Client: The target is a CSD domain-containing protein from Streptomycetaceae.

Target sequence: METGTVRWFDTRHAYGYIAPDDGGPDVAVYYDSVLAPEDDRFLHQGQRVQYDSTVQEFRPVAEHVRPLTL

Starting antibody Fv: VH: EVQLVESGGGLVKPGGSLRLSCAASGFTFSDFFMHWVRQTPEKRLEWVATIDPYEGETYFPDSVKGRFTISRDNAKNSLYLQMNSLRAEDTAVYYCARDYYDPSGRYINAMGVWGQGTTVTVSS VL: DIVMTQTPLSLSVTPGQPASISCKSSQRVVLTKTITLLNWYLQKPGQSPQLLIYYASNRASGVPDRFSGSGSGTDFTLKISRVEAEDVGVYYCMQAYEYPDTFGGGTKVEIK

Predicted complex (target, then binder):
């Protein structure tokens, strides 16, 4: 699967973006796609993640997002 | 040091238009949600607009929706507020604000850094 | 819209004494057990507002520990354990739980 670094995550809107390690376009990440306990699903800038990239509505979206370091 | 400097305020008649600018420095502008907040002559604070880092999502209260537009130019580190169909109740000091990072690196949906403000007066 | 009601409207405090400011929201502003979208700001005379407290109880960077926030649900309190001259100004609460973001009407703190 792919790896990247969270560029930002917004708590209120429950979404953010991942900068892929391979330099591709930023990938959207949603709270509901984060594989973590509920309180840990609000990701942080700089957080390392593993994820599956897919395309939804003409943009890359991350699924099965797993924090790599806790 | 982080700085936000607003400009473009002035006196305008009802029905008129005005464009505010906010010059940002000292941080990676393209990573942050940005806000406009105004303070009325009665010293009440009112949220006016929010824009995400990629110009994809914008948010407004009903009082200004359809009349105001928020935009950003990440290459110029600049935030803008286009105000159309101005009314007397839009008279205020307008602040540019950056969202807050807490020490753990999370956006917390608060206005963490504020500019000095620019004054808009809407009067006949 | 969520209405934020602050009390008192003003306080006059002897230096070194405590101060307490109440903020009540018209509905709950709790997102999760650990995230309450309630912020406190201070506007000192002639200055722009500055963030003091986020998530109801967390001090922003650089804020002295004499400031503390508490509360849950709809009732929130900002406390200053020992008021100093530099704490003079208007204090505002704000909810960011539901658009539109709304502020309380402010509480003016003065030194006697």
């Amino acid at each position: 699967m792919e790896t990247g670094t969270v560029r930002w995550f917004d708590t209120r809107h429950a979404y953010g973006y991942i900068a892929p390690d391979d330099g591709g376009p930023d990938v959207a990440v949603y709270y509901d796609s984060v594989l973590a306990p509920e309180d840990d699903r609000f990701l942080h800038q700089g957080q390392r993640v593993q994820y599956d990239s897919t395309v939804q509505e003409f943009r890359p979206v991350a699924e099965h997002v797993r924090p790599l370091t806790l | 040091e982080v700085q936000l400097v607003e400009s473009g305020g002035g006196l305008v008649k009802p029905g008129g238009s005005l464009r505010l600018s906010c010059a940002a420095s000292g941080f990676t502008f393209s990573d942050f949600f940005m806000h406009w907040v105004r303070q009325t002559p009665e010293k009440r604070l009112e949220w006016v607009a929010t824009i995400d880092p990629y110009e994809g999502e914008t948010y407004f209260p009903d009082s200004v929706k359809g009349r105001f537009t928020i935009s950003r130019d990440n290459a110029k580190n600049s935030l803008y507020l286009q105000m159309n169909s101005l009314r007397a109740e839009d008279t205020a000091v307008y602040y540019c604000a950056r969202d807050y990072y807490d020490p753990s690196g999370r956006y917390i949906n608060a206005m963490g850094v504020w500019g000095q403000g620019t004054t808009v007066t809407v009067s006949s | 819209d969520i209405v934020m009601t602050q009390t008192p409207l003003s306080l006059s405090v002897t230096p070194g004494q405590p101060a307490s400011i109440s903020c009540k929201s018209s509905q709950r502003v709790v997102l999760t057990k650990t995230i309450t979208l309630l912020n406190w700001y201070l506007q000192k005379p002639g200055q722009s507002p500055q963030l003091l407290i986020y998530y109801a109880s967390n001090r922003a960077s650089g804020v002295p520990d004499r400031f503390s926030g508490s509360g849950s649900g709809t009732d929130f309190t900002l406390k200053i354990s020992r008021v100093e001259a530099e704490d003079v100004g208007v204090y505002y609460c704000m909810q960011a739980y539901e658009y539109p973001d709304t502020f309380g009407g402010g509480t003016k703190v003065e030194i006697k």

Consultant: Every structure and binding outcome discussed here is computed rather than measured.

Client: Numbering each chain sequentially, the first trial changes F to H at heavy position 33 in CDR-H1 and D to E at heavy position 52 in CDR-H2. The starting design has no reliable pose to show the old contacts. Is the pair worth keeping?

Consultant: Yes, predicted binding improves, so this becomes the parent, the best design so far. Both new residues rest against target W8, while heavy H33 hydrogen-bonds to target D10 and heavy E52 to target Y15. These polar partners may anchor the pose, though neither substitution can take sole credit.

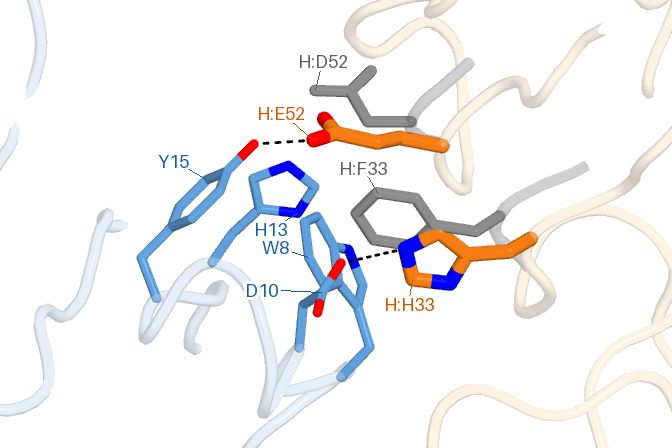
Heavy F to H at position 33 and D to E at position 52, with old side chains gray, new ones orange, and target W8, D10, H13 and Y15 blue. Here and below, any dashes link polar atoms that lie close in one sampled model; some don't hold up in repeat predictions, and the text doesn't count them.

Client: Heavy N109 in CDR-H3 hydrogen-bonds to target D10 and the backbone of target R12. Could N to R at position 109 cost some grip?

Consultant: Yes, the predicted grip loosens sharply, and no dependable pose remains. Arginine is probably too long for this polar spot, and target R12 may repel it.

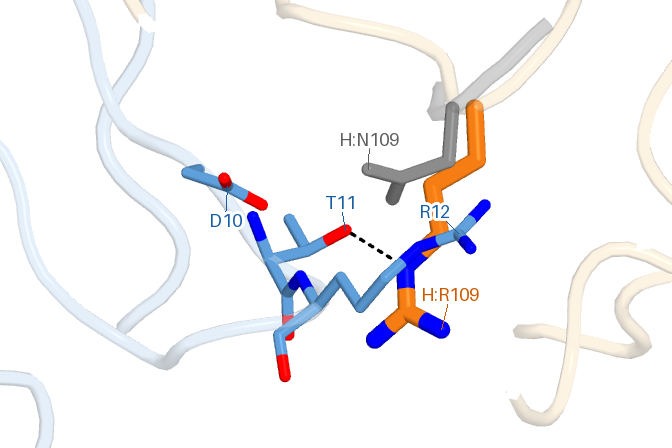
Heavy N to R at position 109, with target D10, T11 and R12.

Client: Light Y97 in CDR-L3 only grazes target R12. How does binding shift, if at all, with Y to F at position 97?

Consultant: Predicted binding hardly shifts, so the parent stays. Phenylalanine grazes the same residue, suggesting that the hydroxyl contributes little.

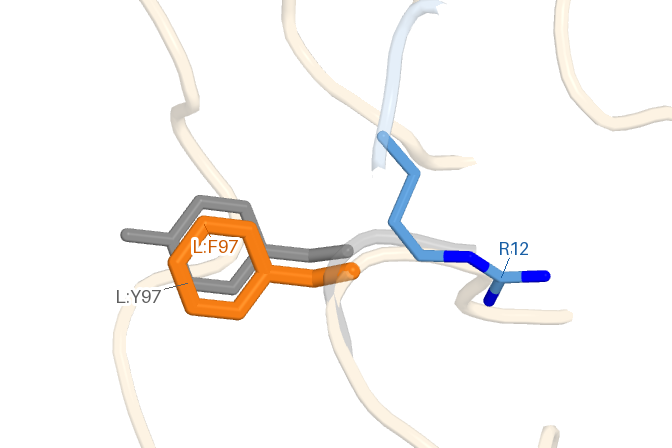
Light Y to F at position 97, with target R12.

Client: In CDR-H3, heavy Y101 lies against target Q45, while heavy Y107 contacts target D10 and hydrogen-bonds through its backbone to target T11. Should I expect Y to P at position 101 plus Y to G at position 107 to leave binding intact, or change it?

Consultant: Expect a change for the worse. The pose becomes uncertain. Rigid proline and flexible glycine may disturb the loop as well as removing its rings, but their effects cannot be separated.

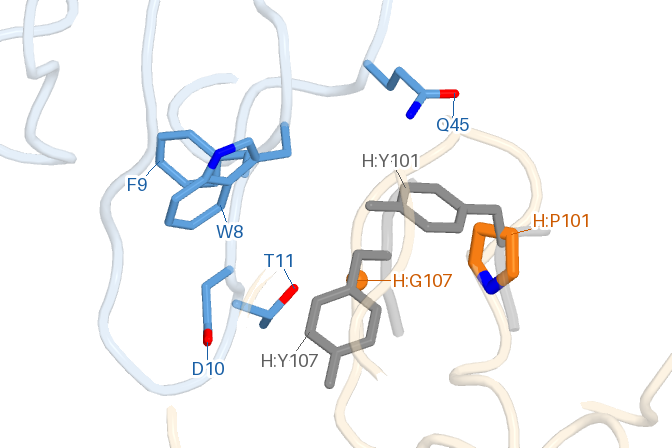
Heavy Y to P at position 101 and Y to G at position 107, with target D10, T11 and Q45.

Client: Is it correct that Y to L at heavy position 107 alone, replacing that ring against target D10, outperforms the parent?

Consultant: Correct; it is predicted to bind better and becomes the parent. Leucine keeps the backbone bond to target T11 but stops pressing on target D10. A smaller hydrophobic side chain may fit more easily, although heavy E52 now sits near the like charge of target D10.

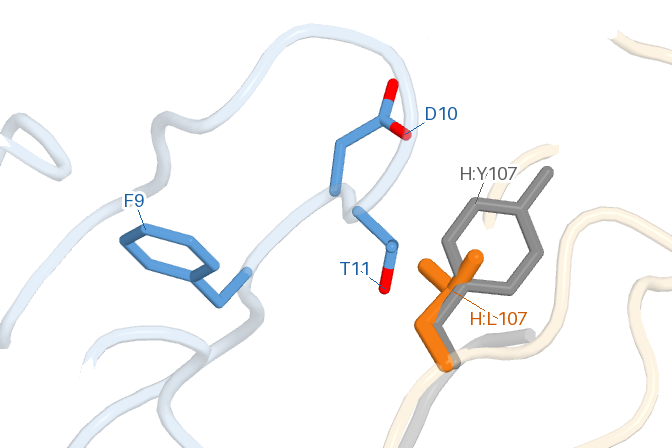
Heavy Y to L at position 107, with target F9, D10 and T11.

Client: Up, down or flat: what does L to R at heavy position 107 do, where the backbone bonds to target T11?

Consultant: Predicted binding goes far down, with no trustworthy pose. Acidic target D10 might seem a good partner, but another positive charge beside heavy R106 may be hard to accommodate.

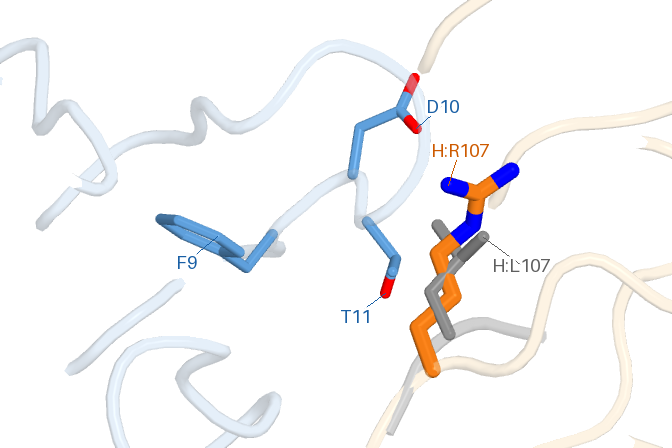
Heavy L to R at position 107, with target F9, D10 and T11.

Client: Light E98 in CDR-L3 brushes target R12. Would E to K at light position 98, together with L to R at heavy position 107, be worth keeping?

Consultant: No, predicted binding declines steeply, and again the pose is unresolved. Lysine could repel target R12, but the heavy substitution does great harm alone, so the light one's share is unknown.

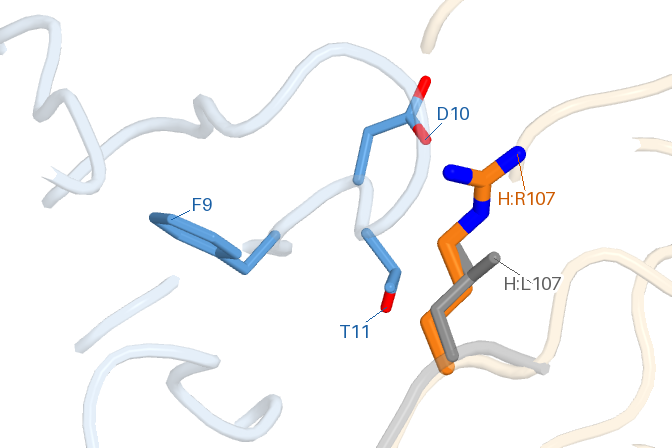
Heavy L to R at position 107, shown with target F9, D10 and T11.

Client: Heavy E52 hydrogen-bonds to target Y15 and lies near acidic target D10. Could reverting E to D at position 52 cost some grip?

Consultant: Yes, the modelled grip loosens. Aspartate scarcely reaches target Y15, and heavy Y54 leaves target R7 for target Y17 and D26. Since the charge is unchanged, glutamate's extra length is the likely advantage.

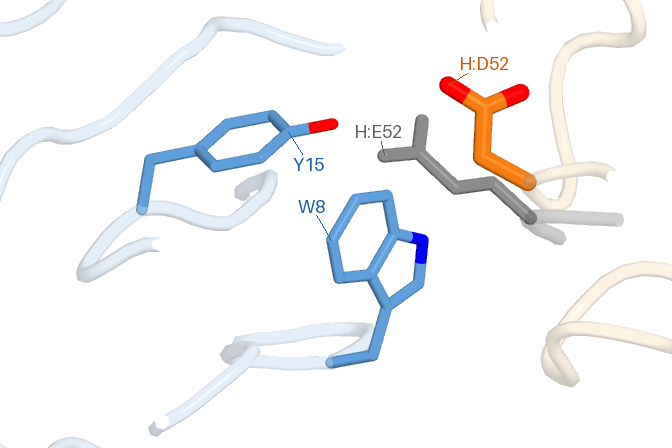
Heavy E to D at position 52, with target W8 and Y15.

Client: Heavy H33 sits against target W8 and D10, hydrogen-bonding to the latter. How does binding shift with H to V at position 33?

Consultant: It shifts downward in the prediction. Valine makes no lasting target contact, and heavy Y54 loses its bond to target R7, though heavy L107 now meets target D10. A short, nonpolar side chain apparently replaces neither histidine's ring nor its hydrogen bond.

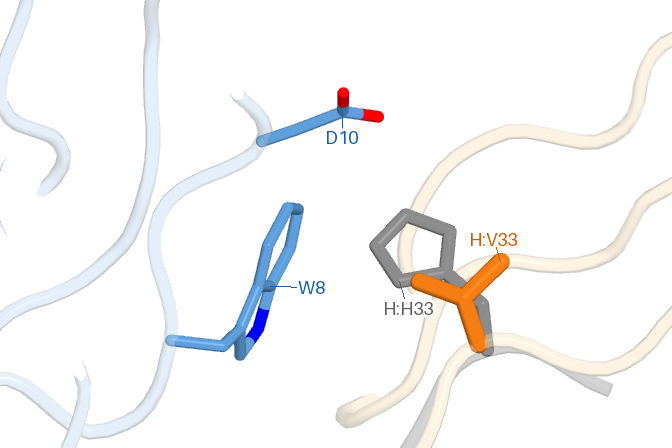
Heavy H to V at position 33, with target W8 and D10.

Client: Heavy P53 in CDR-H2 leans on target W8. Should I expect P to G at position 53 to leave binding intact, or change it?

Consultant: Expect a change for the better, giving a new parent. The glycine backbone hydrogen-bonds to target W8. Heavy D31 and Y101 gain bonds to target Q45, and heavy L107 reaches target W8, while heavy H33 loses its packing against target D10. Removing proline's constraint probably lets the loops settle differently.

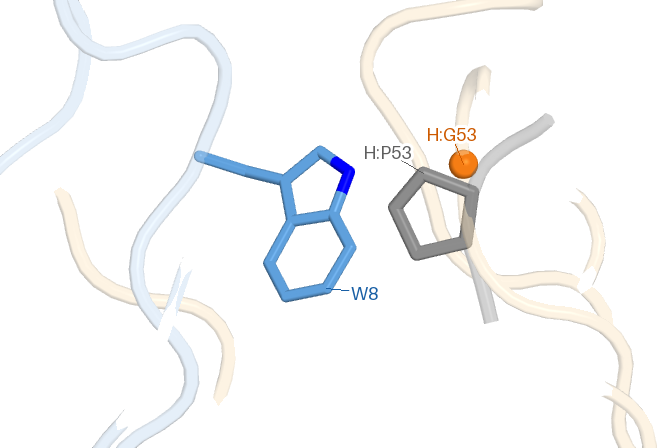
Heavy P to G at position 53, with target W8.

Client: Heavy H33 still touches target W8 and bonds to target D10. Is it correct that H to W at position 33 outperforms the parent?

Consultant: No, it is predicted to underperform badly. Tryptophan contacts target W8, D10 and H13, but the hydrogen bond disappears and heavy L107 parts from target W8. Together with valine, this suggests that the bond matters more than bulk.

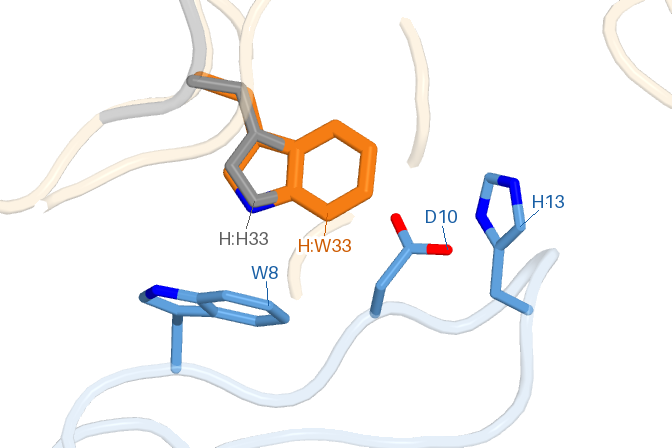
Heavy H to W at position 33, with target W8, D10 and H13.

Client: Heavy S104 in CDR-H3 makes only glancing contact with target H44. Up, down or flat for S to W at position 104?

Consultant: Up, by prediction, and this becomes the parent. Tryptophan also just skims target H44, so the contacts do not explain the gain.

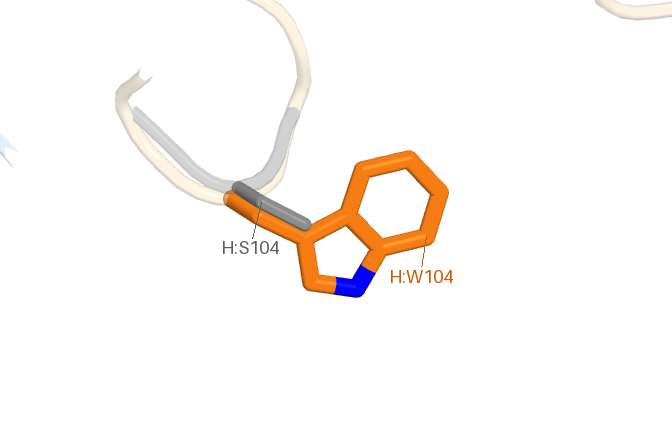
Heavy S to W at position 104, with no target residue near enough to draw.

Client: Heavy Y101 both rests on target Q45 and hydrogen-bonds to it. Would Y to F at position 101 be worth keeping?

Consultant: No, computed binding declines greatly. Phenylalanine lies against target Q45 and W8 but cannot make the hydrogen bond. The hydroxyl appears important here, unlike that of light Y97.

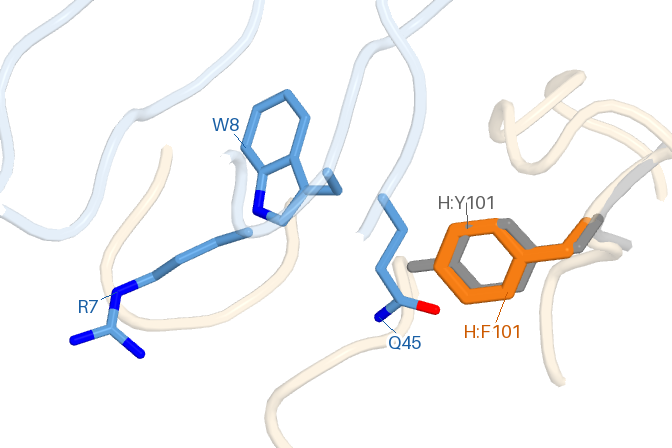
Heavy Y to F at position 101, with target R7, W8 and Q45.

Client: Light A96 in CDR-L3 hydrogen-bonds through its backbone to target R12. Could A to Q at position 96 cost some grip?

Consultant: Yes, the predicted grip loosens. That bond survives, but heavy D31, G53 and Y54 lose theirs to target Q45, W8 and R7, respectively. New contacts include a salt bridge from heavy D31 to target R7. The larger side chain may nudge the whole interface into a poorer arrangement.

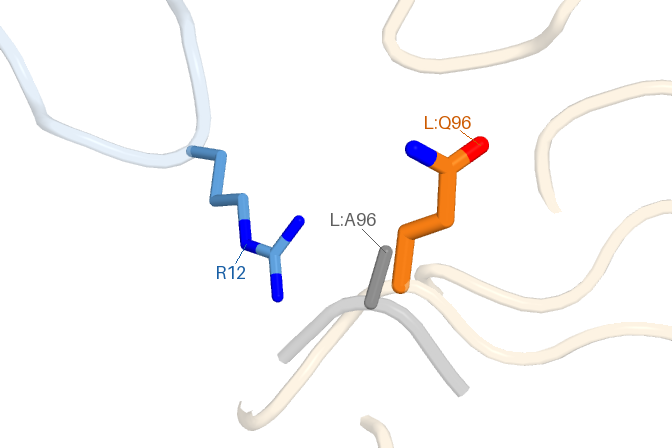
Light A to Q at position 96, with target R12.

Client: Heavy Y101 bonds to target Q45, while heavy L107 touches target W8 and makes backbone bonds with target F9 and T11. How does binding shift with Y to L at position 101 plus L to P at position 107?

Consultant: It shifts far downward in the model. Heavy L101 hardly reaches target Q45, and heavy D31 and G105 lose their bonds to it, though heavy W104 gains one. Proline adds packing but lacks a backbone NH, and the bond to target F9 goes. Either substitution could account for the decline.

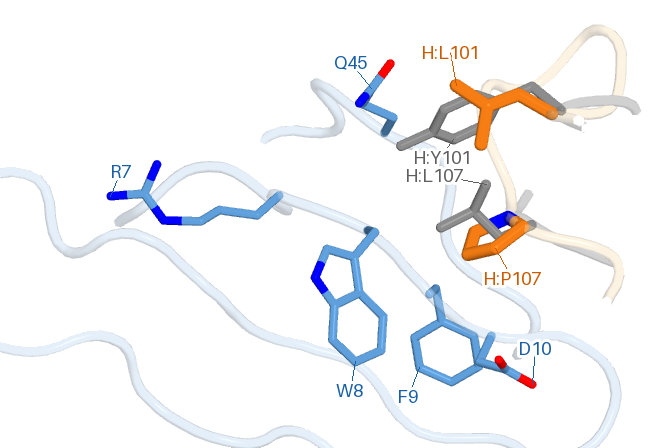
Heavy Y to L at position 101 and L to P at position 107, with target W8, F9, D10 and Q45.

Client: Light Y97 still just brushes target R12. Should I expect Y to Q at position 97 to leave binding intact, or change it?

Consultant: Expect a change for the better, and it is carried forward. Glutamine's own contact remains marginal, but light K33 in CDR-L1 gains a salt bridge to target E38, so the benefit may be indirect.

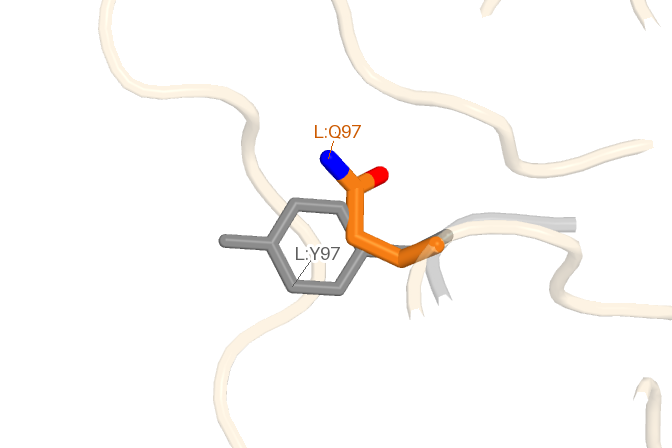
Light Y to Q at position 97, with no target residue near enough to draw.

Client: Is it correct that A to W at light position 96, where the backbone bonds to target R12, outperforms the parent?

Consultant: No, its predicted binding is much weaker. Tryptophan keeps the bond and lies against target R12, and heavy D31 pairs with target R7. However, heavy G53 loses its bond to target W8, and heavy R106 loses its packing against target T11 and its bond to target F42. As with glutamine, added bulk seems to disrupt contacts elsewhere.

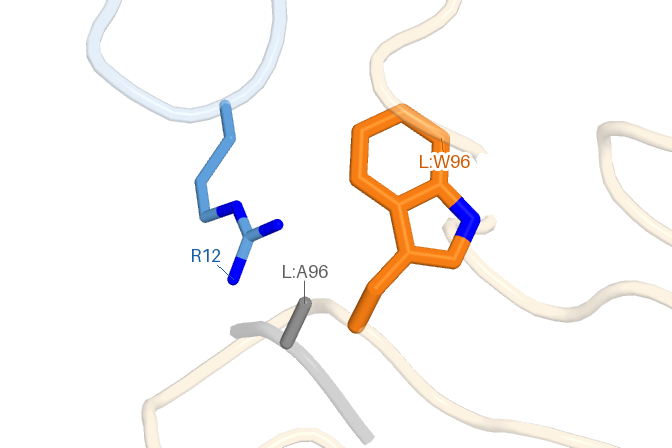
Light A to W at position 96, with target R12.

Client: Which design comes out best?

Consultant: The one carrying heavy H33, E52, G53, W104 and L107 with light Q97. It is predicted to bind far better than the start, with a confidently modelled interface.

Its sequence: VH: EVQLVESGGGLVKPGGSLRLSCAASGFTFSDFHMHWVRQTPEKRLEWVATIEGYEGETYFPDSVKGRFTISRDNAKNSLYLQMNSLRAEDTAVYYCARDYYDPWGRLINAMGVWGQGTTVTVSS VL: DIVMTQTPLSLSVTPGQPASISCKSSQRVVLTKTITLLNWYLQKPGQSPQLLIYYASNRASGVPDRFSGSGSGTDFTLKISRVEAEDVGVYYCMQAQEYPDTFGGGTKVEIK

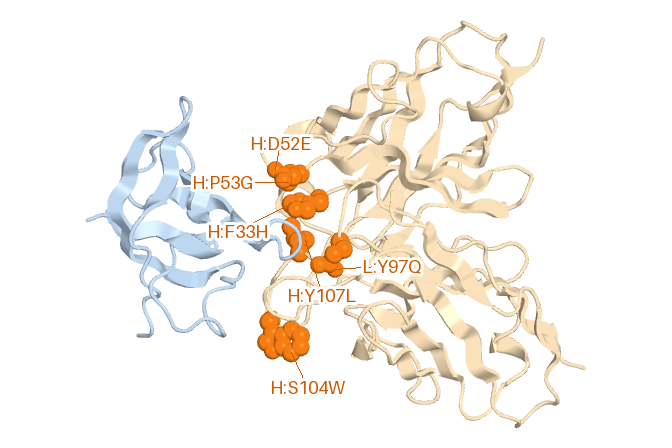
The whole final complex, with the target pale blue, the binder pale orange and side chains that differ from the start as orange spheres.

Client: What does this target want from a binder?

Consultant: The predictions favor well-placed hydrogen bonds around target W8. On the heavy chain, that means histidine at 33 and asparagine at 109 for target D10, glutamate at 52 to reach target Y15, and tyrosine at 101 for target Q45. They also favor flexible glycine at heavy 53 and leucine at heavy 107, whose backbone pairs with target F9 and T11. Tryptophan at heavy 104 helps for unclear reasons.

In the model, light L37, A96, Y99 and D101 surround target R12, the last forming a salt bridge. Small alanine is preferred at light 96, and glutamine over an aromatic ring at light 97. The predictions argue against arginine at heavy 107 or 109, bulk at light 96, and trading a hydrogen bond for extra packing.